Designing a minibinder for a polyhydroxyalkanoic acid system protein

The target is a polyhydroxyalkanoic acid system family protein from Bdellovibrionota, possibly a single domain of it. All structures and binding effects here are computed, not measured in a laboratory.

Target: MATYKRSIPIPGKTSAEIYDRISKAISKFQENDSGKFGKFDITTDAASKSVKLESSHVTADLQCMDGEVQLAGKLSFLASAFKSKIDSGINDWVAKAFQS

Starting binder: MKLEEVIEEVLEAFDEAQRKISILFDLKKEKGEDTDDVVAMGFALLLIAAKAAGAGEEPNEEAQIKKLEKVKKELKELIKKVEEEIKKVEN

Folding the sequences together gives this model.
Amino acid sequence: MATYKRSIPIPGKTSAEIYDRISKAISKFQENDSGKFGKFDITTDAASKSVKLESSHVTADLQCMDGEVQLAGKLSFLASAFKSKIDSGINDWVAKAFQS
Amino acid sequence: MKLEEVIEEVLEAFDEAQRKISILFDLKKEKGEDTDDVVAMGFALLLIAAKAAGAGEEPNEEAQIKKLEKVKKELKELIKKVEEEIKKVEN
Repeated sequence: MATYKRSIPIPGKTSAEIYDRISKAISKFQENDSGKFGKFDITTDAASKSVKLESSHVTADLQCMDGEVQLAGKLSFLASAFKSKIDSGINDWVAKAFQS
Repeated sequence: MKLEEVIEEVLEAFDEAQRKISILFDLKKEKGEDTDDVVAMGFALLLIAAKAAGAGEEPNEEAQIKKLEKVKKELKELIKKVEEEIKKVEN
């Protein structure tokens, strides 16, 4: 199992603004189909501005900072086949989430 | 079906889902509609991709293939939901 780490710049946004946007997106996801879309336990912490995602096969931690988001997770050896798709997906998702 | 072939099919489905979500996003932006639902669909796509990346935790190749086949099905279901939303926005 390899560790996946990324720092994603979100210029001009405070940690609070980034956290609020991400938590809003998570709330919308949970409204739509939280139990059917996979059994992810999602824990948000407004004080630390962090999000933890857990399932039987995946862990990921997301930390909101001024001007950036730090993402850490675990990838299996098979994950190298998907790494570039995960990277491009994150870039695209961040662009959409923080597009004015 | 061999592992390599299932991986390619999952990658293709991921690309299609990503493309369709971007189409829906652009359509809603053009019409001045709220895009929060589309951002949530993008989050869902990333969770599915994480499941695909975790398939290596299965004990053998046959189990890995079965896990990836389920991921492919989830991607196809997401694509269907996105296509339905595109039709709603276009009409």

The binder has 91 residues in three helices. Helix 2 lays Phe43, Leu46 and Leu47 against a hydrophobic surface that includes target Phe29, Phe40, Ile90 and Trp93. Helix 1 runs from target Phe82 and Lys85 toward Lys96, while helix 3 touches the edges. Every mutation is in the binder, and each mutant is built on and compared with the best so far, called the working design.

Problem: What follows from leucine 46 to phenylalanine, isoleucine 48 to valine and alanine 53 to phenylalanine?

Solution: The mutant ranks lower. These helix 2 residues originally meet target Trp93, Phe37 and Ser76, respectively. The new rings may crowd the interface, but the mutant cannot be placed reliably.

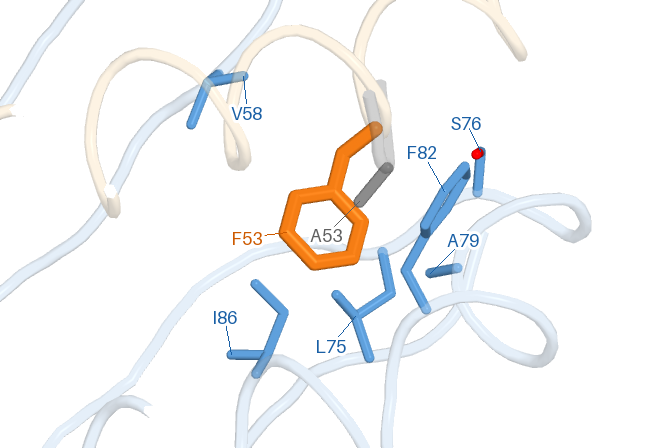
Alanine 53 to phenylalanine near target Leu75, Ser76 and Phe82, with the old side chain gray, the new orange and the target blue. Throughout, dashed lines are the polar contacts of just the one model drawn; the discussion ignores those that don't recur across predictions.

Problem: How do alanine 44 to valine and glutamate 57 to isoleucine fare?

Solution: They are inferior by the score. In the working design, Ala44 sits against target Phe29 and Phe37, and Glu57 against target Met1. The mutant's position is too uncertain to show why.

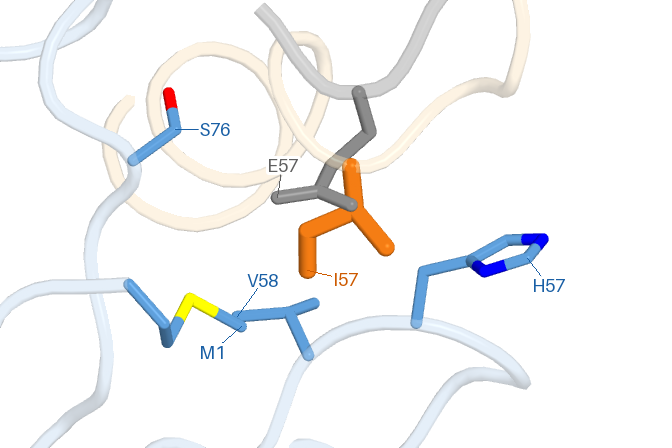
Glutamate 57 to isoleucine near target Met1, His57 and Ser76.

Problem: What about leucine 45 to tyrosine with alanine 49 to leucine?

Solution: This mutant ranks higher and becomes the working design. Ala49 only grazes target Ile86, whereas Leu49 rests against target Phe82, Lys85 and Ile86, plausibly filling a hydrophobic gap. Tyr45 adds faint contact with target Lys85 and Gly89, and its share is unknown.

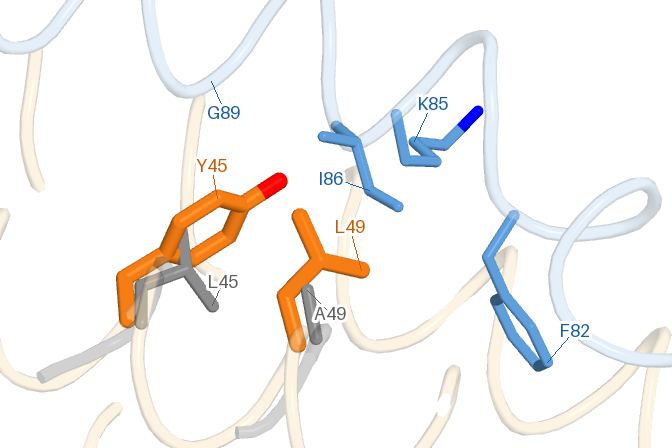
Alanine 49 to leucine and leucine 45 to tyrosine beside target Phe82, Lys85, Ile86 and Gly89.

Problem: What do leucine 49 to phenylalanine, alanine 53 to leucine and glutamate 74 to leucine do?

Solution: They are expected to hurt greatly, and no dependable complex emerges. Leu49 already reaches target Phe82 and Ala53 meets target Ala79, so enlarging both may overfill the area. Glu74, on helix 3, only brushes target Phe37 beforehand.

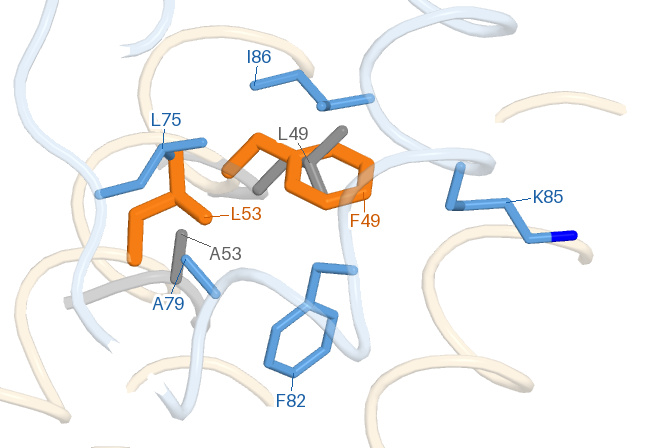
Alanine 53 to leucine and leucine 49 to phenylalanine near target Ala79, Phe82 and Ile86.

Problem: Where do leucine 11 to glutamine, tyrosine 45 to phenylalanine and alanine 50 to leucine rank?

Solution: Higher, so all three carry forward. Gln11 keeps leucine's contact with target Phe82, reaches target Lys85 and hydrogen-bonds to the backbone of target Ala81. Leu50 extends alanine's contact with target Val58 to target Phe40, while Phe45 stays marginal. Both the amide and the larger hydrophobic group may contribute.

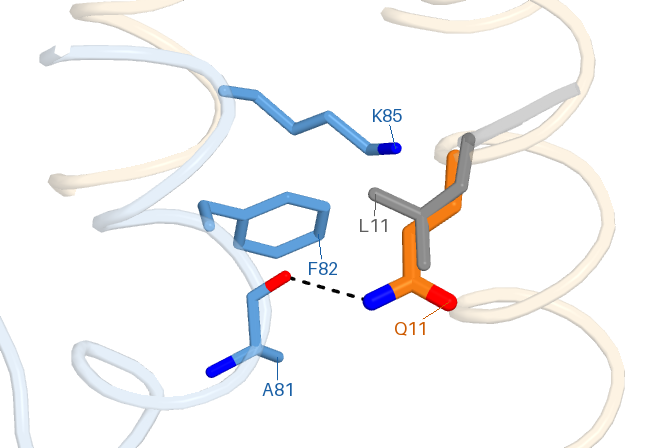
Leucine 11 to glutamine beside target Ala81, Phe82 and Lys85.

Problem: What comes of phenylalanine 45 to tyrosine with glutamate 90 to lysine?

Solution: The rank is about level, and the working design stays. Either ring merely skims target Gly89, and binder position 90 has no lasting contact with either charge.

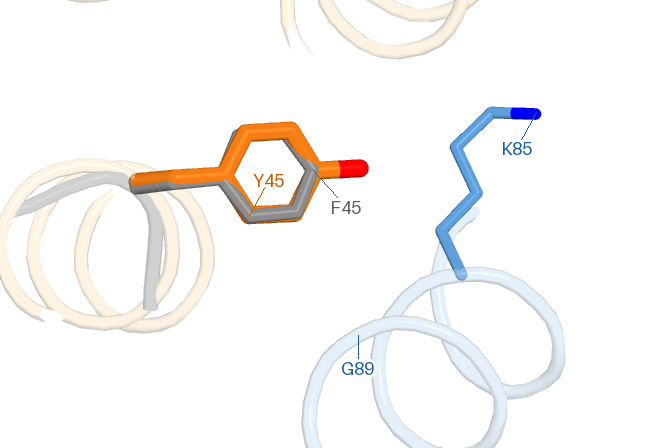
Phenylalanine 45 to tyrosine near target Lys85 and Gly89.

Problem: How do isoleucine 7 to alanine and phenylalanine 25 to arginine compare?

Solution: The pair is far inferior by the score. Ala7 nearly loses isoleucine's contact with target Phe82, and Gln11 loses its hydrogen bond. Arg25 hydrogen-bonds to the backbone of target Lys96 and Gln99, where the ring lay, but these bonds apparently cannot replace the lost hydrophobic contact.

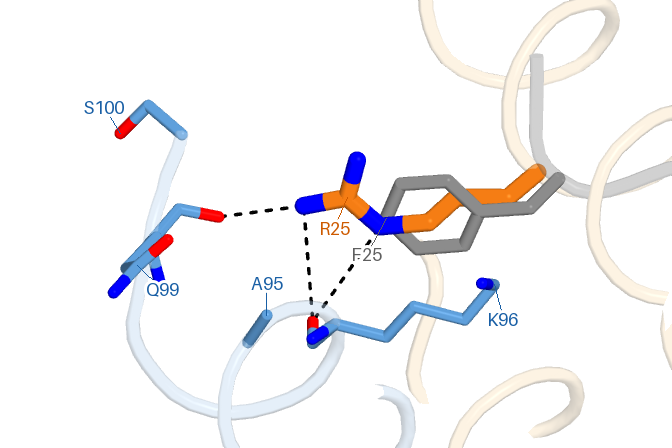
Phenylalanine 25 to arginine beside target Lys96, Gln99 and Ser100.

Problem: What happens with aspartate 37 to phenylalanine and phenylalanine 43 to tyrosine?

Solution: The rank falls steeply, with no trustworthy placement. The mutant gives up Asp37's salt bridge to target Lys28 and hydrogen bond to target Asn32. It also adds a hydroxyl to a ring surrounded by target Ile26, Phe29, Ile42, Leu53 and Trp93. Either could be costly.

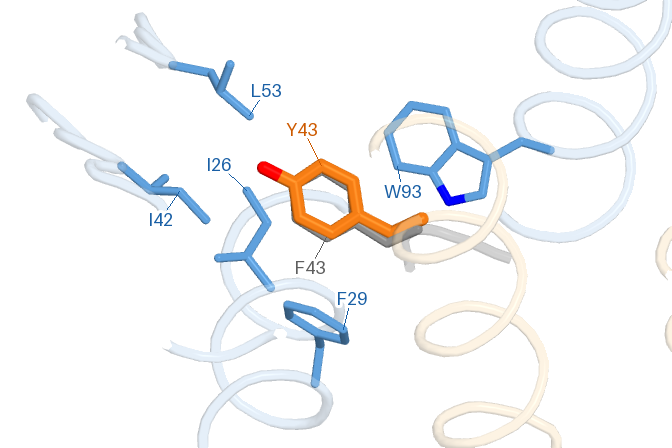
Phenylalanine 43 to tyrosine among target Ile26, Phe29, Leu53 and Trp93.

Problem: What do phenylalanine 14 to tryptophan, glutamine 18 to aspartate and leucine 46 to isoleucine bring?

Solution: They are predicted to hurt badly. Gln18 hydrogen-bonds to target Ser88 and Asp92, whereas Asp18 puts a negative charge beside that aspartate, a likely repulsion. Position 14 shifts from target Phe82 to Lys85 and Gly89. Ile46 keeps leucine's neighbors, target Gly89, Ile90 and Trp93.

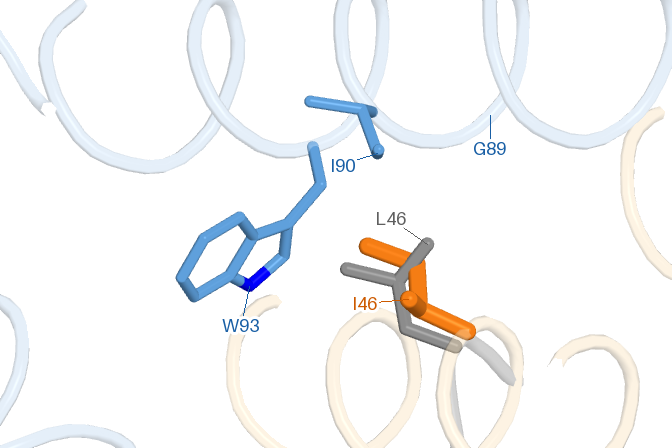
Leucine 46 to isoleucine beside target Gly89, Ile90 and Trp93.

Problem: How does leucine 50 to phenylalanine fare with alanine 53 to leucine?

Solution: The mutant ranks much lower. Phe50 keeps target Val58 but loses target Phe40. Leu53 reaches target Leu75, Ala79, Phe82 and Ile86, yet backbone hydrogen bonding from binder residues 53 and 56 to target Ser76 diminishes. The bulk may prevent a close approach.

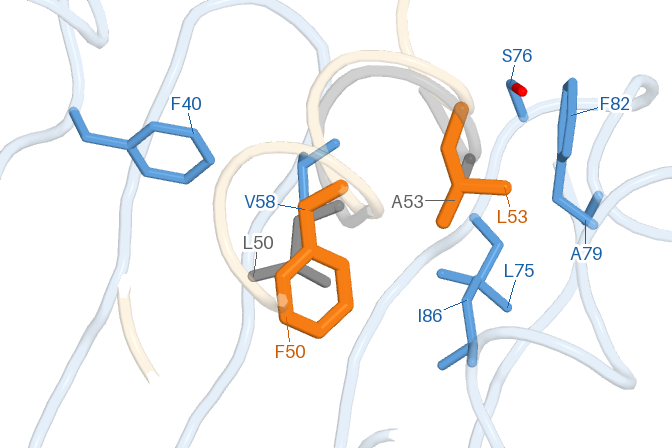
Alanine 53 to leucine and leucine 50 to phenylalanine near target Phe40, Val58, Ser76 and Phe82.

Problem: What is the effect of glutamate 12 to asparagine and serine 22 to aspartate?

Solution: The score hardly moves, so neither is kept. Position 12 stays clear of the target. Asp22 turns serine's hydrogen bond with target Lys96 into a salt bridge but lies near target Asp92, so attraction and repulsion may cancel.

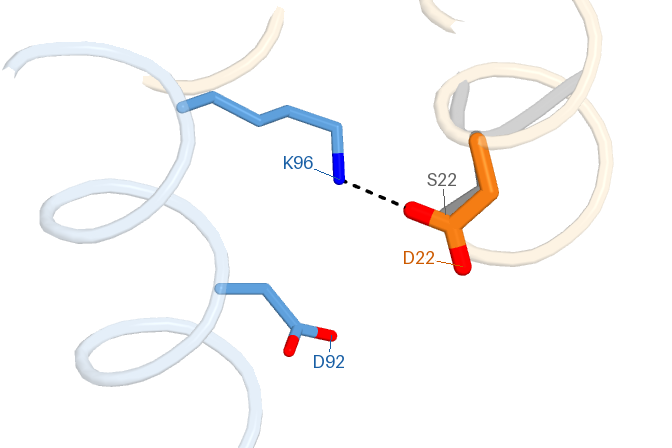
Serine 22 to aspartate near target Asp92 and Lys96.

Problem: What follows from isoleucine 21 to tryptophan and glutamate 57 to histidine?

Solution: This mutant is far superior by the score and becomes the working design. Ile21 scarcely reaches target Lys96, while the broad Trp21 ring covers target Asp92, Trp93 and Lys96. Binder His57 leaves target Met1, keeps glutamate's contact with target His57, meets target Ser76 and hydrogen-bonds to the backbone of target Leu75. Both may help.

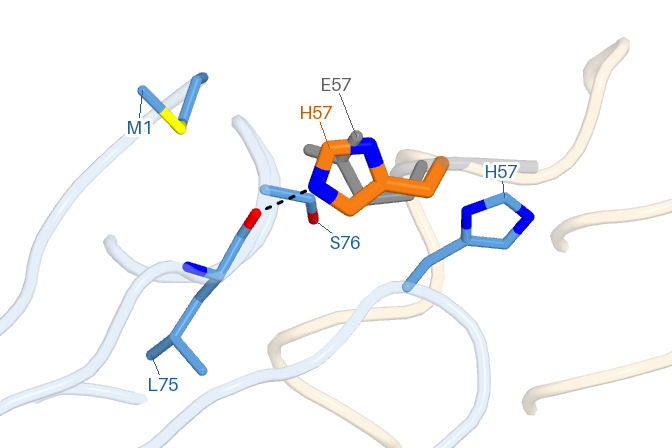
Glutamate 57 to histidine near target Met1, His57, Leu75 and Ser76.

Problem: Where do phenylalanine 43 to leucine and leucine 49 to valine rank?

Solution: Far lower. Leu43 gains target Ala25 but no longer reaches target Leu53. Val49 retains target Phe82 while losing target Lys85 and Ile86. The smaller side chains probably leave gaps.

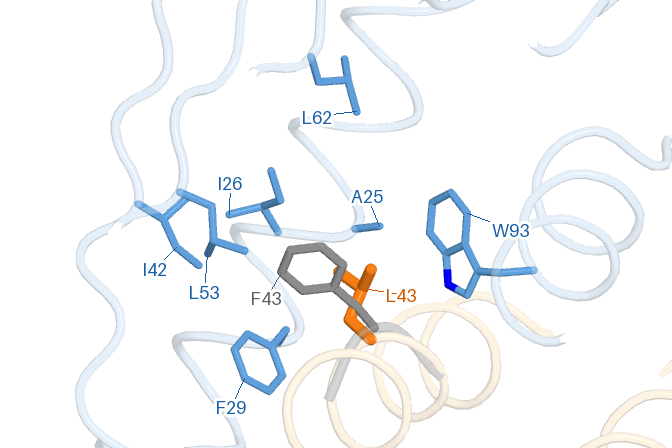
Phenylalanine 43 to leucine among target Ala25, Ile26, Phe29, Leu53 and Trp93.

Problem: What about leucine 46 to isoleucine with histidine 57 to glutamate?

Solution: A large loss is predicted. Glu57 regains target Met1 but lacks the hydrogen bond to target Leu75, which supports a role for histidine. Ile46 again keeps the same neighbors, though its different branching could also carry a cost.

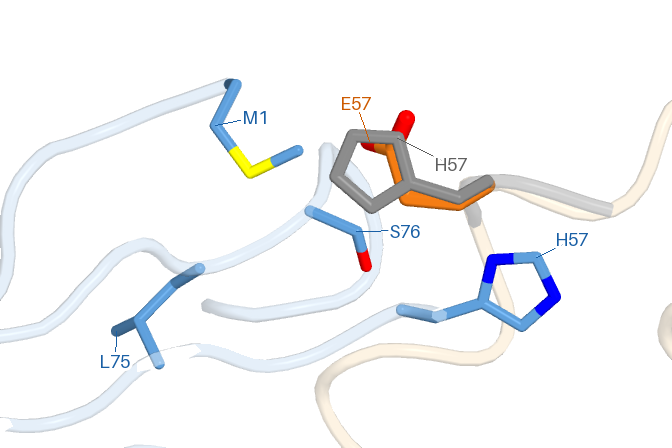
Histidine 57 to glutamate near target Met1, His57, Leu75 and Ser76.

Problem: How do phenylalanine 25 to methionine, phenylalanine 43 to glutamine and alanine 53 to methionine perform?

Solution: They rank much lower. Met25 keeps target Lys96 but loses target Ser100. Gln43 hydrogen-bonds to the backbone of target Ile26 but leaves target Phe29 and Leu53, probably a poor trade in hydrophobic surroundings. Met53 reaches target Phe82 and Ile86 but loses the backbone-to-backbone bond with target Ser76.

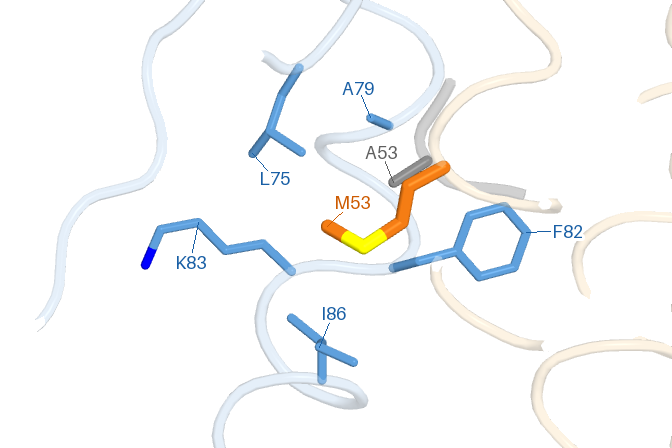
Alanine 53 to methionine near target Leu75, Ala79, Phe82 and Ile86.

Problem: What results from valine 10 to phenylalanine, glutamine 11 to methionine and glutamate 77 to isoleucine?

Solution: The mutant roughly ties, and the working design stands. Phe10 meets target Phe82 as valine does. Met11 exchanges the hydrogen bond to target Ala81 for nonpolar contact, perhaps an even trade. Position 77 stays away from the target.

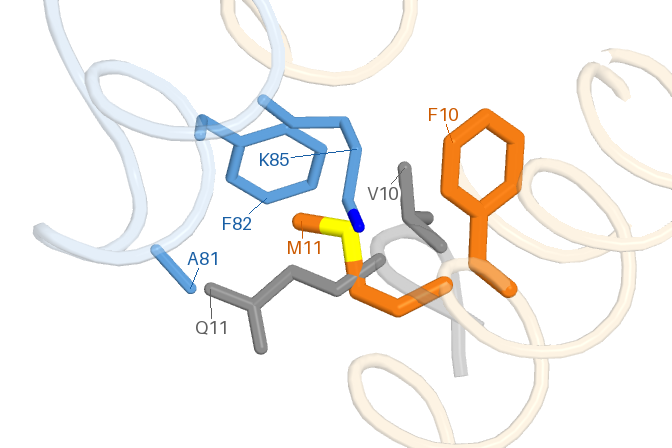
Glutamine 11 to methionine and valine 10 to phenylalanine beside target Ala81, Phe82 and Lys85.

The best design overall carries Gln11, Trp21, Phe45, Leu49, Leu50 and His57. It ranks far above the start, with a confidently predicted interface.

Final binder: MKLEEVIEEVQEAFDEAQRKWSILFDLKKEKGEDTDDVVAMGFAFLLILLKAAGAGHEPNEEAQIKKLEKVKKELKELIKKVEEEIKKVEN

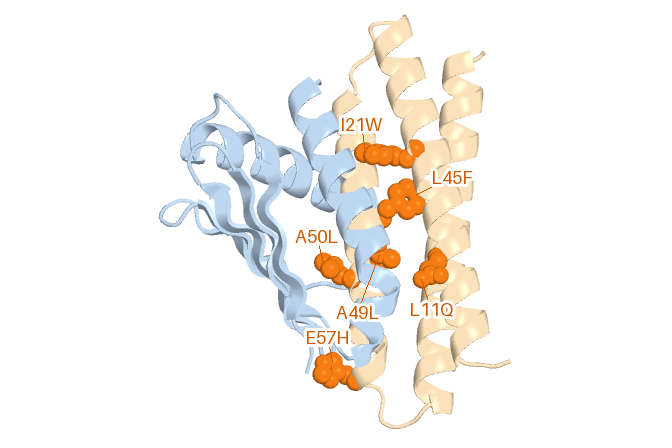
The final complex, with the target pale blue, the binder pale orange and side chains that differ from the start as orange spheres.

The predictions favor a closely fitted hydrophobic helix 2: Phe43 among target Ile26, Phe29, Leu53 and Trp93, Leu46 against target Ile90, and Leu49 against target Phe82 and Ile86. Small Ala53 appears to let the backbone approach target Ser76, with binder His57 bonding to target Leu75 nearby. On helix 1, they favor Ile7 at target Phe82 and aromatic rings at 21 and 25 around target Lys96. At the edges, neutral Gln18 meets target Ser88, and Asp15, Asp36 and Asp37 pair with positive target residues. Position 11 tolerates glutamine or methionine, and position 45 phenylalanine or tyrosine.

The predictions argue against bulk at 53, replacing Phe43 or Leu46, resizing Leu49, and an unpartnered negative charge beside target Asp92. Because every mutant combines mutations, these preferences for individual positions remain inferences.